Edits to a minibinder for a phage terminase small subunit

The target is the P27 family phage terminase small subunit from Thioalkalivibrio thiocyanodenitrificans, or possibly one domain of it. The site is a helical surface with an adjoining loop, where arginines and lysines lie beside small hydrophobic patches.

Target sequence: MKNRFAPPETLAAPEADIFVRLRDDFDIQDAPGLVLLHQLCRAHQLAREAREIVAREGLVVDGKAHPLLATIRDAEKQLAATMRQMNFDVEPLQAVGRPPMVA

Starting binder, 85 residues: MKKIKKKPTKEELKELIDNSEDDDEILLNVNGKVILYIIIDDNSDNPLYAPYSLFILSEPMESVFEEFDTKEEAYEAALEYIFGQ

In silico complex, binder last:
Amino acid sequence: MKNRFAPPETLAAPEADIFVRLRDDFDIQDAPGLVLLHQLCRAHQLAREAREIVAREGLVVDGKAHPLLATIRDAEKQLAATMRQMNFDVEPLQAVGRPPMVA
Amino acid sequence: MKKIKKKPTKEELKELIDNSEDDDEILLNVNGKVILYIIIDDNSDNPLYAPYSLFILSEPMESVFEEFDTKEEAYEAALEYIFGQ
């Protein structure tokens, strides 16, 4: 049986590292907490990968906003919602209002 | 797509944001050059989300995401990002 506390094999290396750090820093051992941690890391990966594509292709495609901008926006909202469900504190990287998700 | 070469007033920016569709970009040139994509989402019908969220993209691929209890706070954050240096 695989270690149930290991990061899912489908996470990319940056998100697997986030998974391990958060799991260990907050001593997450319960199934609901691990499910939320998986969701957090998946949303983080989706936003990062989508940003990488937009960076290569540009903000505008065919005279309209890049279709992945909506994906990034939705992933950021999901990430923030999951962090609130887990009661995580997040310090802003820039001094703008409430804490932003890391870009 | 809306292109703004001069600083809008607060009210003009609010109108630009309010009248933009999800796939429109708002292009602003403040202090040289900044291309911005600005969206304020109203999520107040979904209890899992903060009532409002602000999403900004600018050159060179700098992004901002923030959450607010009121739409006025989201407007003020957008104004601060754009005009506050």
């Amino acid at each position: 049986m695989k270690n149930r506390f290991a990061p899912p094999e489908t996470l990319a290396a940056p998100e697997a590292d986030i998974f391990v750090r958060l799991r260990d820093d907050f001593d997450i051992q319960d199934a609901p907490g691990l499910v939320l941690l998986h969701q957090l890391c998946r949303a983080h990966q989706l936003a990062r990968e989508a940003r990488e594509i937009v960076a290569r292709e540009g903000l505008v495609v065919d005279g309209k906003a890049h279709p992945l901008l909506a994906t990034i926006r939705d992933a950021e909202k999901q990430l923030a919602a999951t962090m609130r469900q887990m009661n995580f504190d997040v310090e802003p990287l820039q001094a703008v209002g409430r804490p932003p998700m890391v870009a | 797509m809306k292109k703004i070469k001069k600083k809008p007033t607060k009210e003009e920016l609010k109108e630009l944001i309010d009248n933009s569709e999800d796939d429109d970009e708002i292009l602003l040139n403040v202090n040289g050059k900044v291309i911005l994509y600005i969206i304020i989402d109203d999520n107040s019908d979904n209890p899992l989300y903060a009532p409002y969220s602000l999403f900004i993209l600018s050159e060179p691929m700098e992004s901002v995401f923030e959450e607010f209890d009121t739409k006025e706070e989201a407007y003020e954050a957008a104004l601060e990002y754009i005009f506050g240096q």

None of these binders has been made or assayed, so every structure and outcome is computed. Each round edits the template, the best design so far, and is compared with it. Edited residues belong to the binder, and the residues they contact belong to the target.

1. Problem: Ala50 to Leu changes a loop residue that grazes the target's Arg84, and Glu67 to Trp replaces a strand residue salt-bridged to that arginine. How does the design rank? Solution: It ranks lower, and the template stays. No reliable binding arrangement emerges. Tryptophan cannot supply the charge pairing, a plausible cost, although the bulkier Leu50 may contribute.

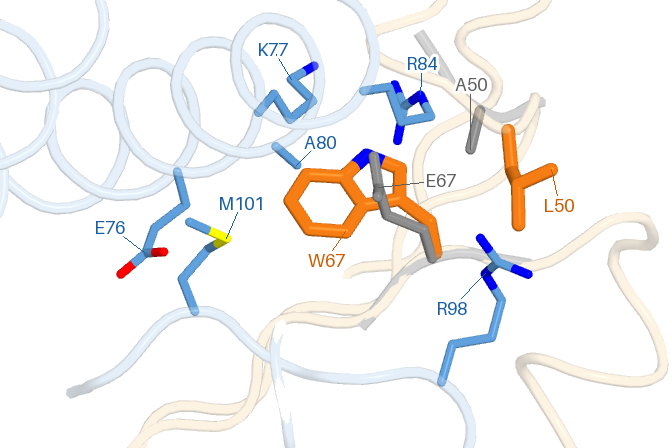
Glu67 to Trp and Ala50 to Leu, overlaid on the earlier pose near target Lys77, Ala80 and Arg84, with old side chains gray, new ones orange and target residues blue. Throughout, dashed lines are the polar contacts of just the one model drawn; the text follows the consensus of the predictions, so the two can differ.

2. Problem: Asp22, a loop residue salt-bridged to Arg73, becomes Ser. Tyr37, a strand residue that lies against Leu69 and hydrogen-bonds to Arg73, becomes Trp. What follows? Solution: The ranking is essentially unchanged, so the template stays. Ser22 only brushes Ala65 and Arg73, while Trp37 keeps the Leu69 contact. Both polar links seem dispensable, perhaps because the binder's Asp41 also pairs with Arg73.

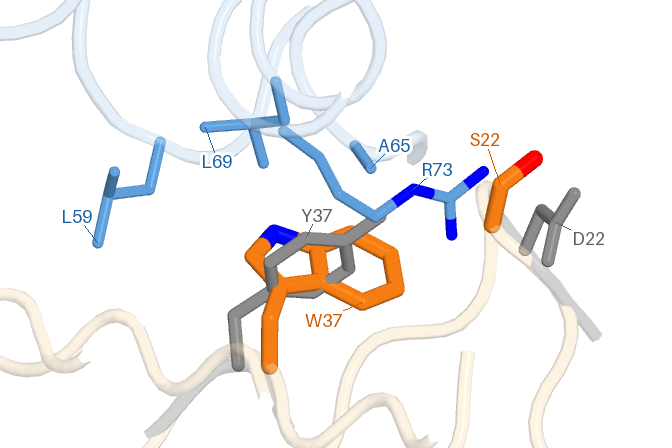
Tyr37 to Trp and Asp22 to Ser, with target Ala65, Leu69 and Arg73.

3. Problem: The edits are Asp41 to His, Phe65 to Ser and Glu66 to Met, all in strands. Asp41 pairs with Arg73 and Lys77, Phe65 covers Glu76, Lys77 and Ala80, and Glu66 skims Pro100. What is the effect? Solution: The edits are predicted to diminish binding greatly and are discarded. The variant cannot be placed with confidence. Removing an acid and an aromatic ring together probably undermines the center of the interface.

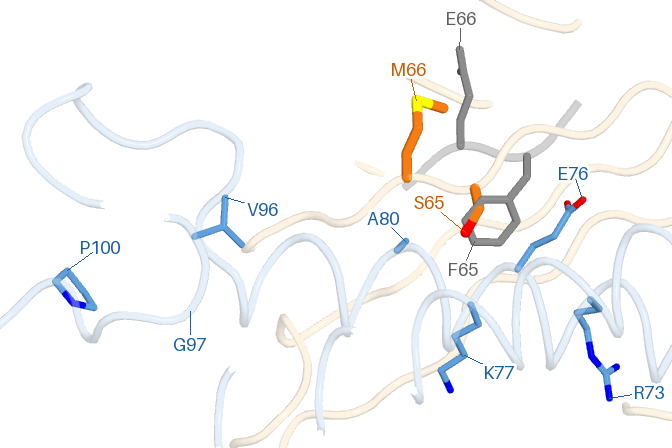
Phe65 to Ser and Glu66 to Met, with target Glu76, Lys77, Ala80 and Pro100.

4. Problem: Leu57 to Ile alters a strand residue resting against the target's Leu59 and Leu69. Does the isomer matter? Solution: The variant outperforms the template in silico and replaces it. Ile57 touches the same leucines, so the contacts offer no explanation. Its branching near the backbone may suit the strand better.

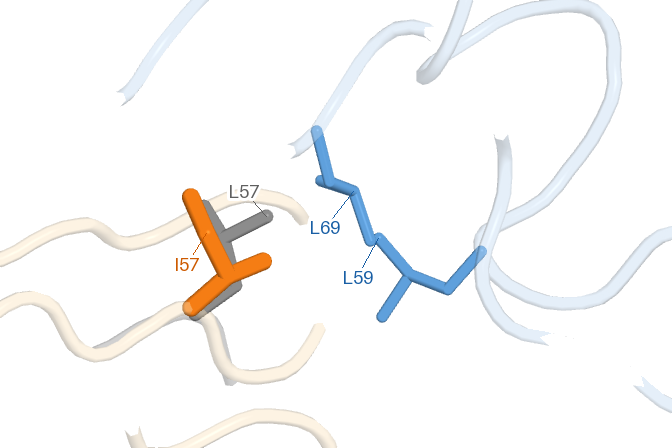
Leu57 to Ile, with target Leu59 and Leu69.

5. Problem: Tyr37 to Trp is combined with Asp41 to Glu. The tyrosine touches Ala65 and Leu69 and hydrogen-bonds to Arg73, while the aspartate bridges Arg73 and Lys77. How do they fare? Solution: The pair is predicted to destabilize the complex and is dropped. Trp37 meets Leu69 and Ala70, and the binder's Ile39 leaves Arg73. Glu41 keeps the salt bridges but approaches the target's Asp74. Since round 2 tolerates Trp37, repulsion at the longer acid is a reasonable suspect.

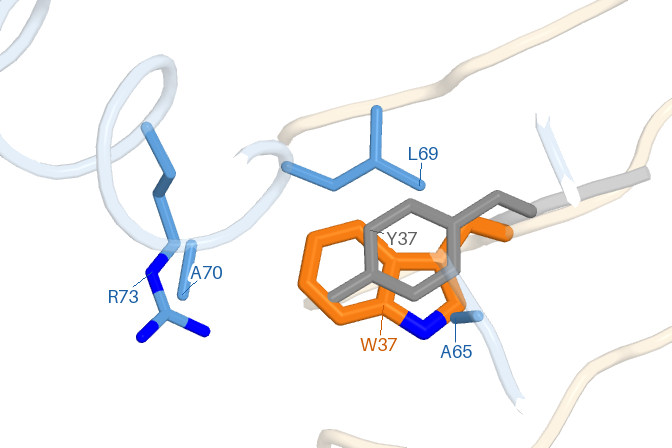
Tyr37 to Trp, with target Ala65, Leu69, Ala70 and Arg73.

6. Problem: Lys3 to Glu, in a strand, and Asp45 to Gly, in a loop, change residues without lasting target contact. Glu59 to Asp shortens a loop residue that grazes the target's Leu59. What happens? Solution: The design ranks higher and becomes the template. None of the new residues holds a steady contact, but the binder repositions. Its Leu27 settles against Val60, Lys64 and Ala65, while its Asp22 and Asp23 lose their salt bridges. The benefit appears indirect and cannot be assigned to one edit.

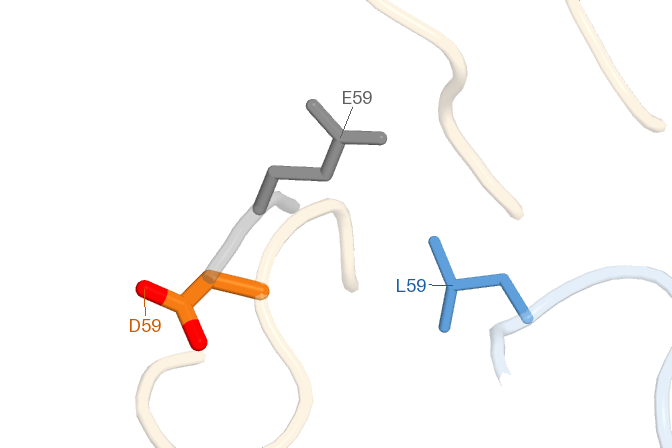
Glu59 to Asp, with target Leu59.

7. Problem: The strand edits are Ile39 to Val, Glu62 to Asn and Ser63 to Thr. Ile39 lies against Arg73, Glu62 brushes Arg51, and Ser63 hydrogen-bonds to Arg51. What is the result? Solution: The variant underperforms in silico and is set aside. Val39 still reaches Arg73, Asn62 has no stable partner, and Thr63 touches Arg51 without the hydrogen bond. Losing that bond and a nearby negative charge may account for the decline.

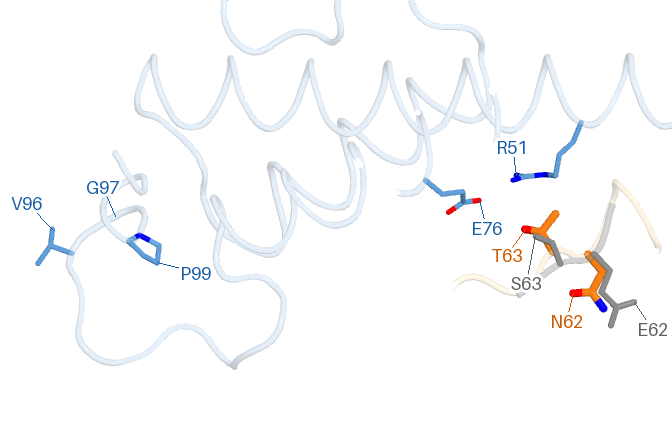
Ser63 to Thr and Glu62 to Asn, with target Arg51, Glu76 and Pro99.

8. Problem: Met1 to Ile changes the binder's first residue, which leans on the target's Val60. How does it compare? Solution: This edit is predicted to diminish binding, so the template stands. Ile1 makes no lasting contact, and the binder's Pro60 loses a backbone hydrogen bond to Arg51. A flexible, unbranched side chain may reach the target's loop more easily.

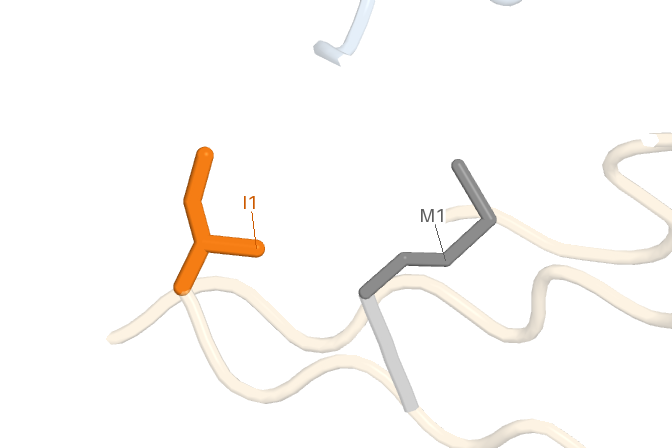
Met1 to Ile, with the old binder overlaid on the new pose and no target residue near enough to draw.

9. Problem: Leu27 to Phe, Tyr37 to Phe and Glu62 to Ala all fall in strands. Leu27 contacts Val60, Lys64 and Ala65, Tyr37 contacts Ala65 and Leu69, and Glu62 skims Arg51. Where does this rank? Solution: Far lower, and the edits are dropped. Phe27 retains only Ala65, Phe37 disengages, and Ala62 still skims Arg51. The binder moves, separating its Ile39 and Asp41 from Arg73. The larger ring at 27 may force that movement, though no edit is isolated.

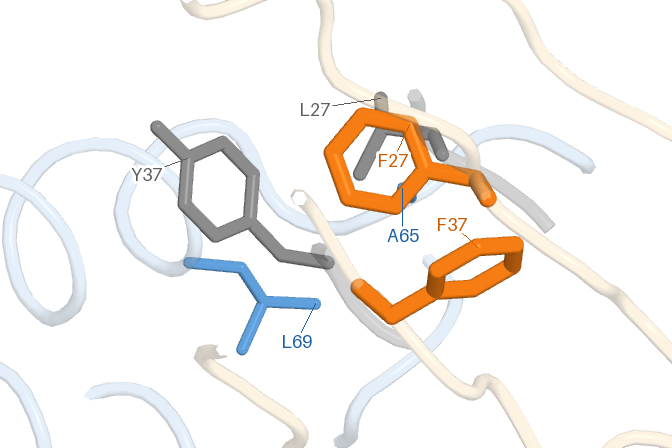
Leu27 to Phe and Tyr37 to Phe, with the old binder overlaid on the new pose, near target Ala65 and Leu69.

10. Problem: Tyr37 to Ile and Ile39 to Arg alter the residues beside Ala65, Leu69 and Arg73. Tyr81 to Lys changes a helix residue with no steady target partner. What do they do? Solution: The design ranks about level, leaving the template in place. Ile37 preserves the tyrosine's contacts, Arg39 lies against Arg73 despite their like charges, and Lys81 stays free. The binder's Leu27 loses its contacts. Position 37 apparently can do without a ring.

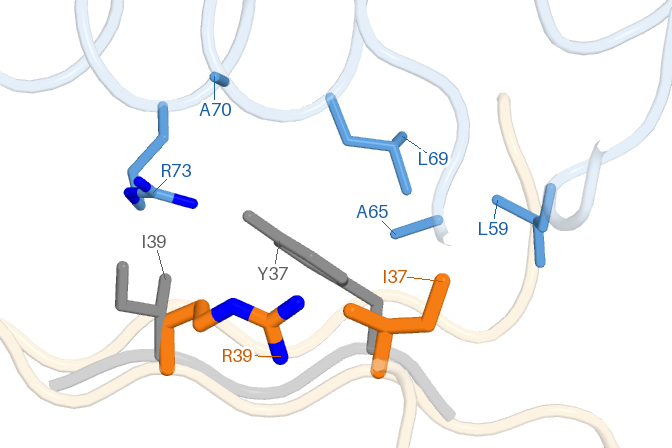
Tyr37 to Ile and Ile39 to Arg, with target Ala65, Leu69 and Arg73.

11. Problem: Ile39, still against Arg73, now becomes Lys with no other edit. What does the charge do? Solution: Predicted binding holds steady, and the template is retained. Lys39 also rests on Arg73, and the binder's Tyr37 gains a hydrogen bond to it. Lysine's carbon chain probably stands in for isoleucine while its charged tip reaches water.

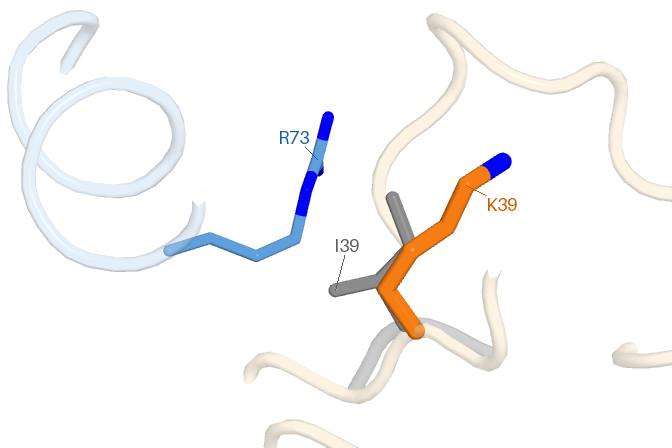
Ile39 to Lys, with target Arg73.

12. Problem: The loop edits are Met1 to Glu, Leu48 to Asp and Pro60 to Tyr. Met1 touches Val60, and Leu48 touches Gln85 and bonds to Arg84 through the backbone. Pro60 has a backbone bond to Arg51 and rests on Val54, Ala55 and Leu59. What is the net effect? Solution: The variant performs comparably in silico and is not adopted. Glu1 meets Lys64 and hydrogen-bonds to the backbone of Ala65, while Asp48 keeps the Arg84 bond. Tyr60 disengages, but the binder's Met61 takes over Val54 and Ala55, so gains may offset losses.

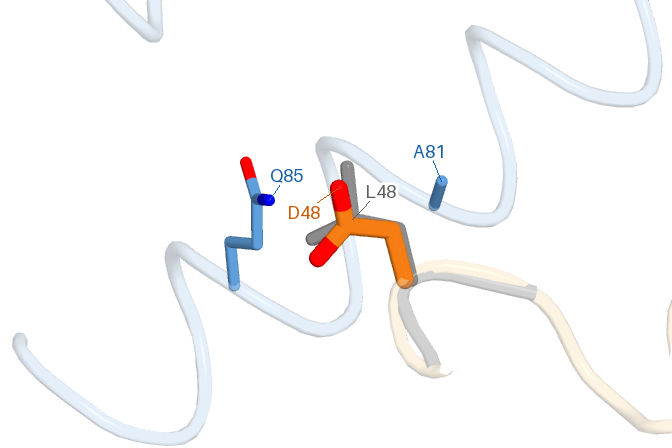
Leu48 to Asp, with target Ala81 and Gln85.

13. Problem: Asp41 to Gly, Phe55 to Ala and Glu67 to Leu alter the binder's sheet. Asp41 pairs with Arg73 and Lys77, Phe55 covers Ile72 and Arg73, and Glu67 pairs with Arg84. How does the complex respond? Solution: The edits are predicted to destabilize it severely and are discarded. No trustworthy placement is found. The combined loss of charge pairing and aromatic surface is the likely cause.

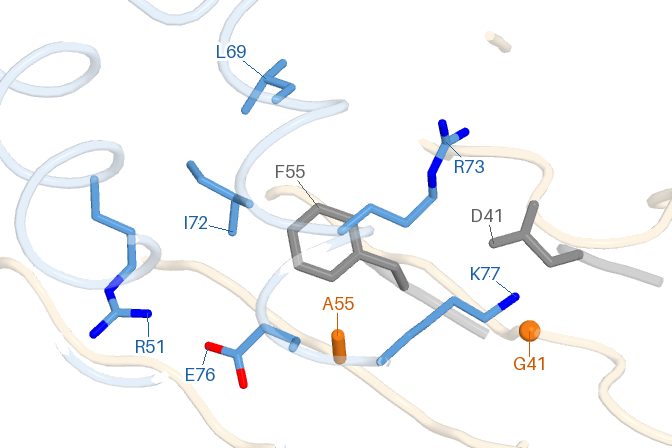
Phe55 to Ala and Asp41 to Gly, with target Ile72, Arg73 and Lys77.

14. Problem: Lys10 to Leu changes a helix residue without steady target contact. Pro60 to Glu changes the loop residue engaging Arg51, Val54, Ala55 and Leu59. What follows? Solution: The pair is predicted to boost binding greatly, giving a new template. Neither new residue contacts the target steadily, but the binder resettles and engages the target's C-terminal tail. Its Val30 and Val34 meet Val102, and its Ile56 meets Met101. This added hydrophobic contact probably explains the gain, though which edit enables it is unresolved.

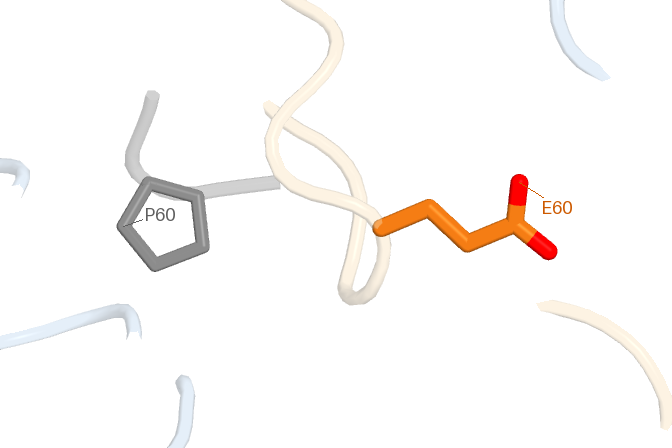
Pro60 to Glu, with the old binder overlaid on the new pose and no target residue near enough to draw.

15. Problem: Ile56 to Ala and Ser58 to Trp change strand residues that respectively touch Met101 and graze Leu59. Tyr81 to Met changes a residue now lying against Leu93 and Arg98, with a backbone bond to Met101. How do they rank? Solution: The design ranks lower, and the template stays. Ala56 and Met81 disengage, and Trp58 merely brushes Leu59 and Pro100. The Val102 contacts and the salt bridge from the binder's Glu62 to Arg98 vanish, suggesting a loosened hold on the tail.

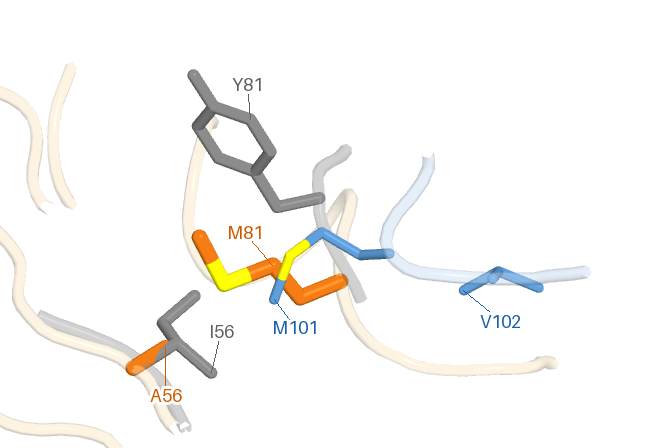
Tyr81 to Met and Ile56 to Ala, with the old binder overlaid on the new pose, near target Met101 and Val102.

16. Problem: Met61 to Ile alters a strand residue nestled against Arg51, Val54 and Ala55. What does this hydrophobic swap do? Solution: It underperforms heavily in silico and is dropped. Ile61 has no lasting contact, the binder shifts, and contacts with Met101 and Val102 are lost. Methionine's length and flexibility likely let it fit a patch that isoleucine cannot reach.

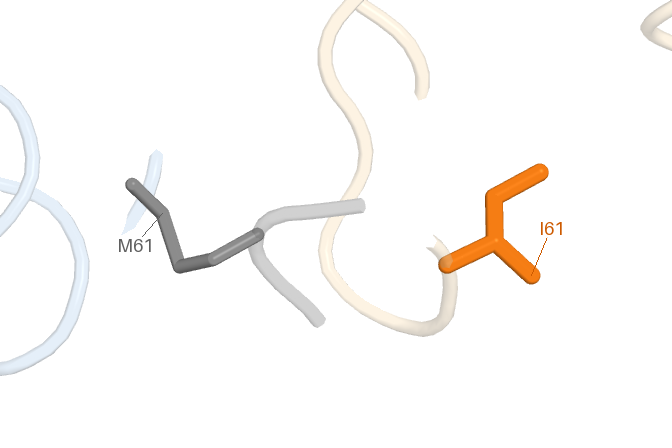
Met61 to Ile, with the old binder overlaid on the new pose and no target residue near enough to draw.

17. Problem: Ser58 to Val changes a strand residue that only skims the target's Leu59. What is the effect? Solution: Predicted binding is sharply diminished, and the template stands. Val58 touches Met101, but the binder's Ile56 loses that partner, and its Val30 and Val34 lose Val102. As may also happen with Trp58, extra bulk here seems to displace the tail.

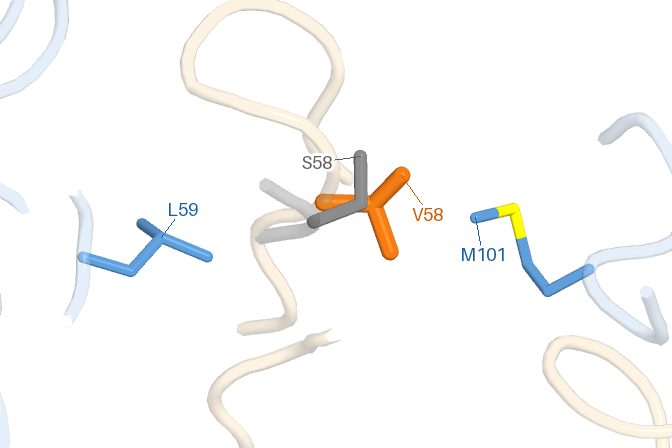
Ser58 to Val, with target Leu59 and Met101.

18. Problem: The edits are Tyr37 to Val, Glu67 to Trp and Tyr81 to Thr. Tyr37 contacts Ala65 and Leu69, Glu67 pairs with Arg84, and Tyr81 engages Leu93, Arg98 and Met101. How does the variant fare? Solution: It ranks far lower and is not kept. The binder moves, Val37 and Thr81 disengage, and the Val102 contacts disappear. Trp67 lies across Ala80, Ala81 and Arg84, which apparently cannot offset losing the salt bridge and the hold on the tail.

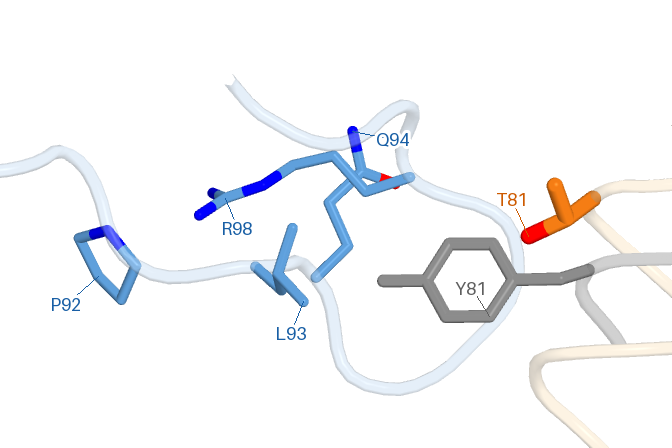
Tyr81 to Thr, with target Pro92, Leu93, Gln94 and Arg98.

The best design is that of round 14, which ranks far higher than the start and has a confidently predicted interface. It carries Lys3 to Glu, Lys10 to Leu, Asp45 to Gly, Leu57 to Ile, Glu59 to Asp and Pro60 to Glu.

Final binder: MKEIKKKPTLEELKELIDNSEDDDEILLNVNGKVILYIIIDDNSGNPLYAPYSLFIISDEMESVFEEFDTKEEAYEAALEYIFGQ

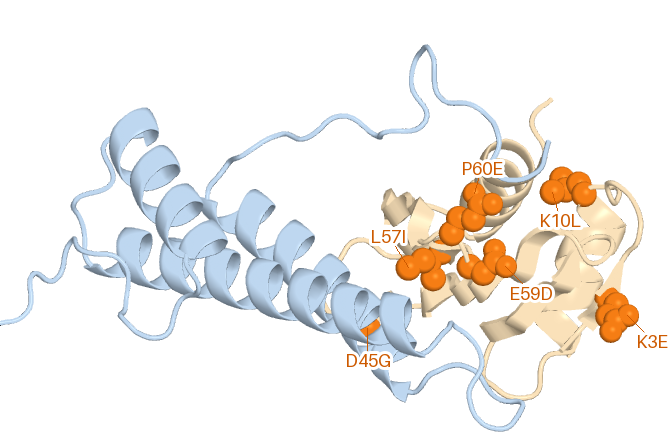
The final complex, with the target pale blue, the binder pale orange and side chains that differ from the start as orange spheres.

The predictions favor a binder sheet that meets the target's basic residues with acids: Asp41 for Arg73 and Lys77, Glu67 for Arg84, and Glu62 for Arg98, with Ser63 hydrogen-bonding to Arg51. They favor aromatic rings at binder positions 55 and 65, isoleucine at 57 against Leu69, and flexible methionine at 61 against Val54 and Ala55. They also favor holding the target's tail, with the binder's Val30, Val34 and Ile56 around Met101 and Val102, and its Tyr81 against Leu93 and Arg98.

Binder position 39 tolerates long basic side chains, and 37 appears to accept tryptophan or isoleucine. The clearest edits to avoid are valine at 58 and isoleucine at 61. Lengthening Asp41, removing the acids at 41 or 67, and shrinking the central aromatics also look unfavorable, though that evidence comes from combined edits.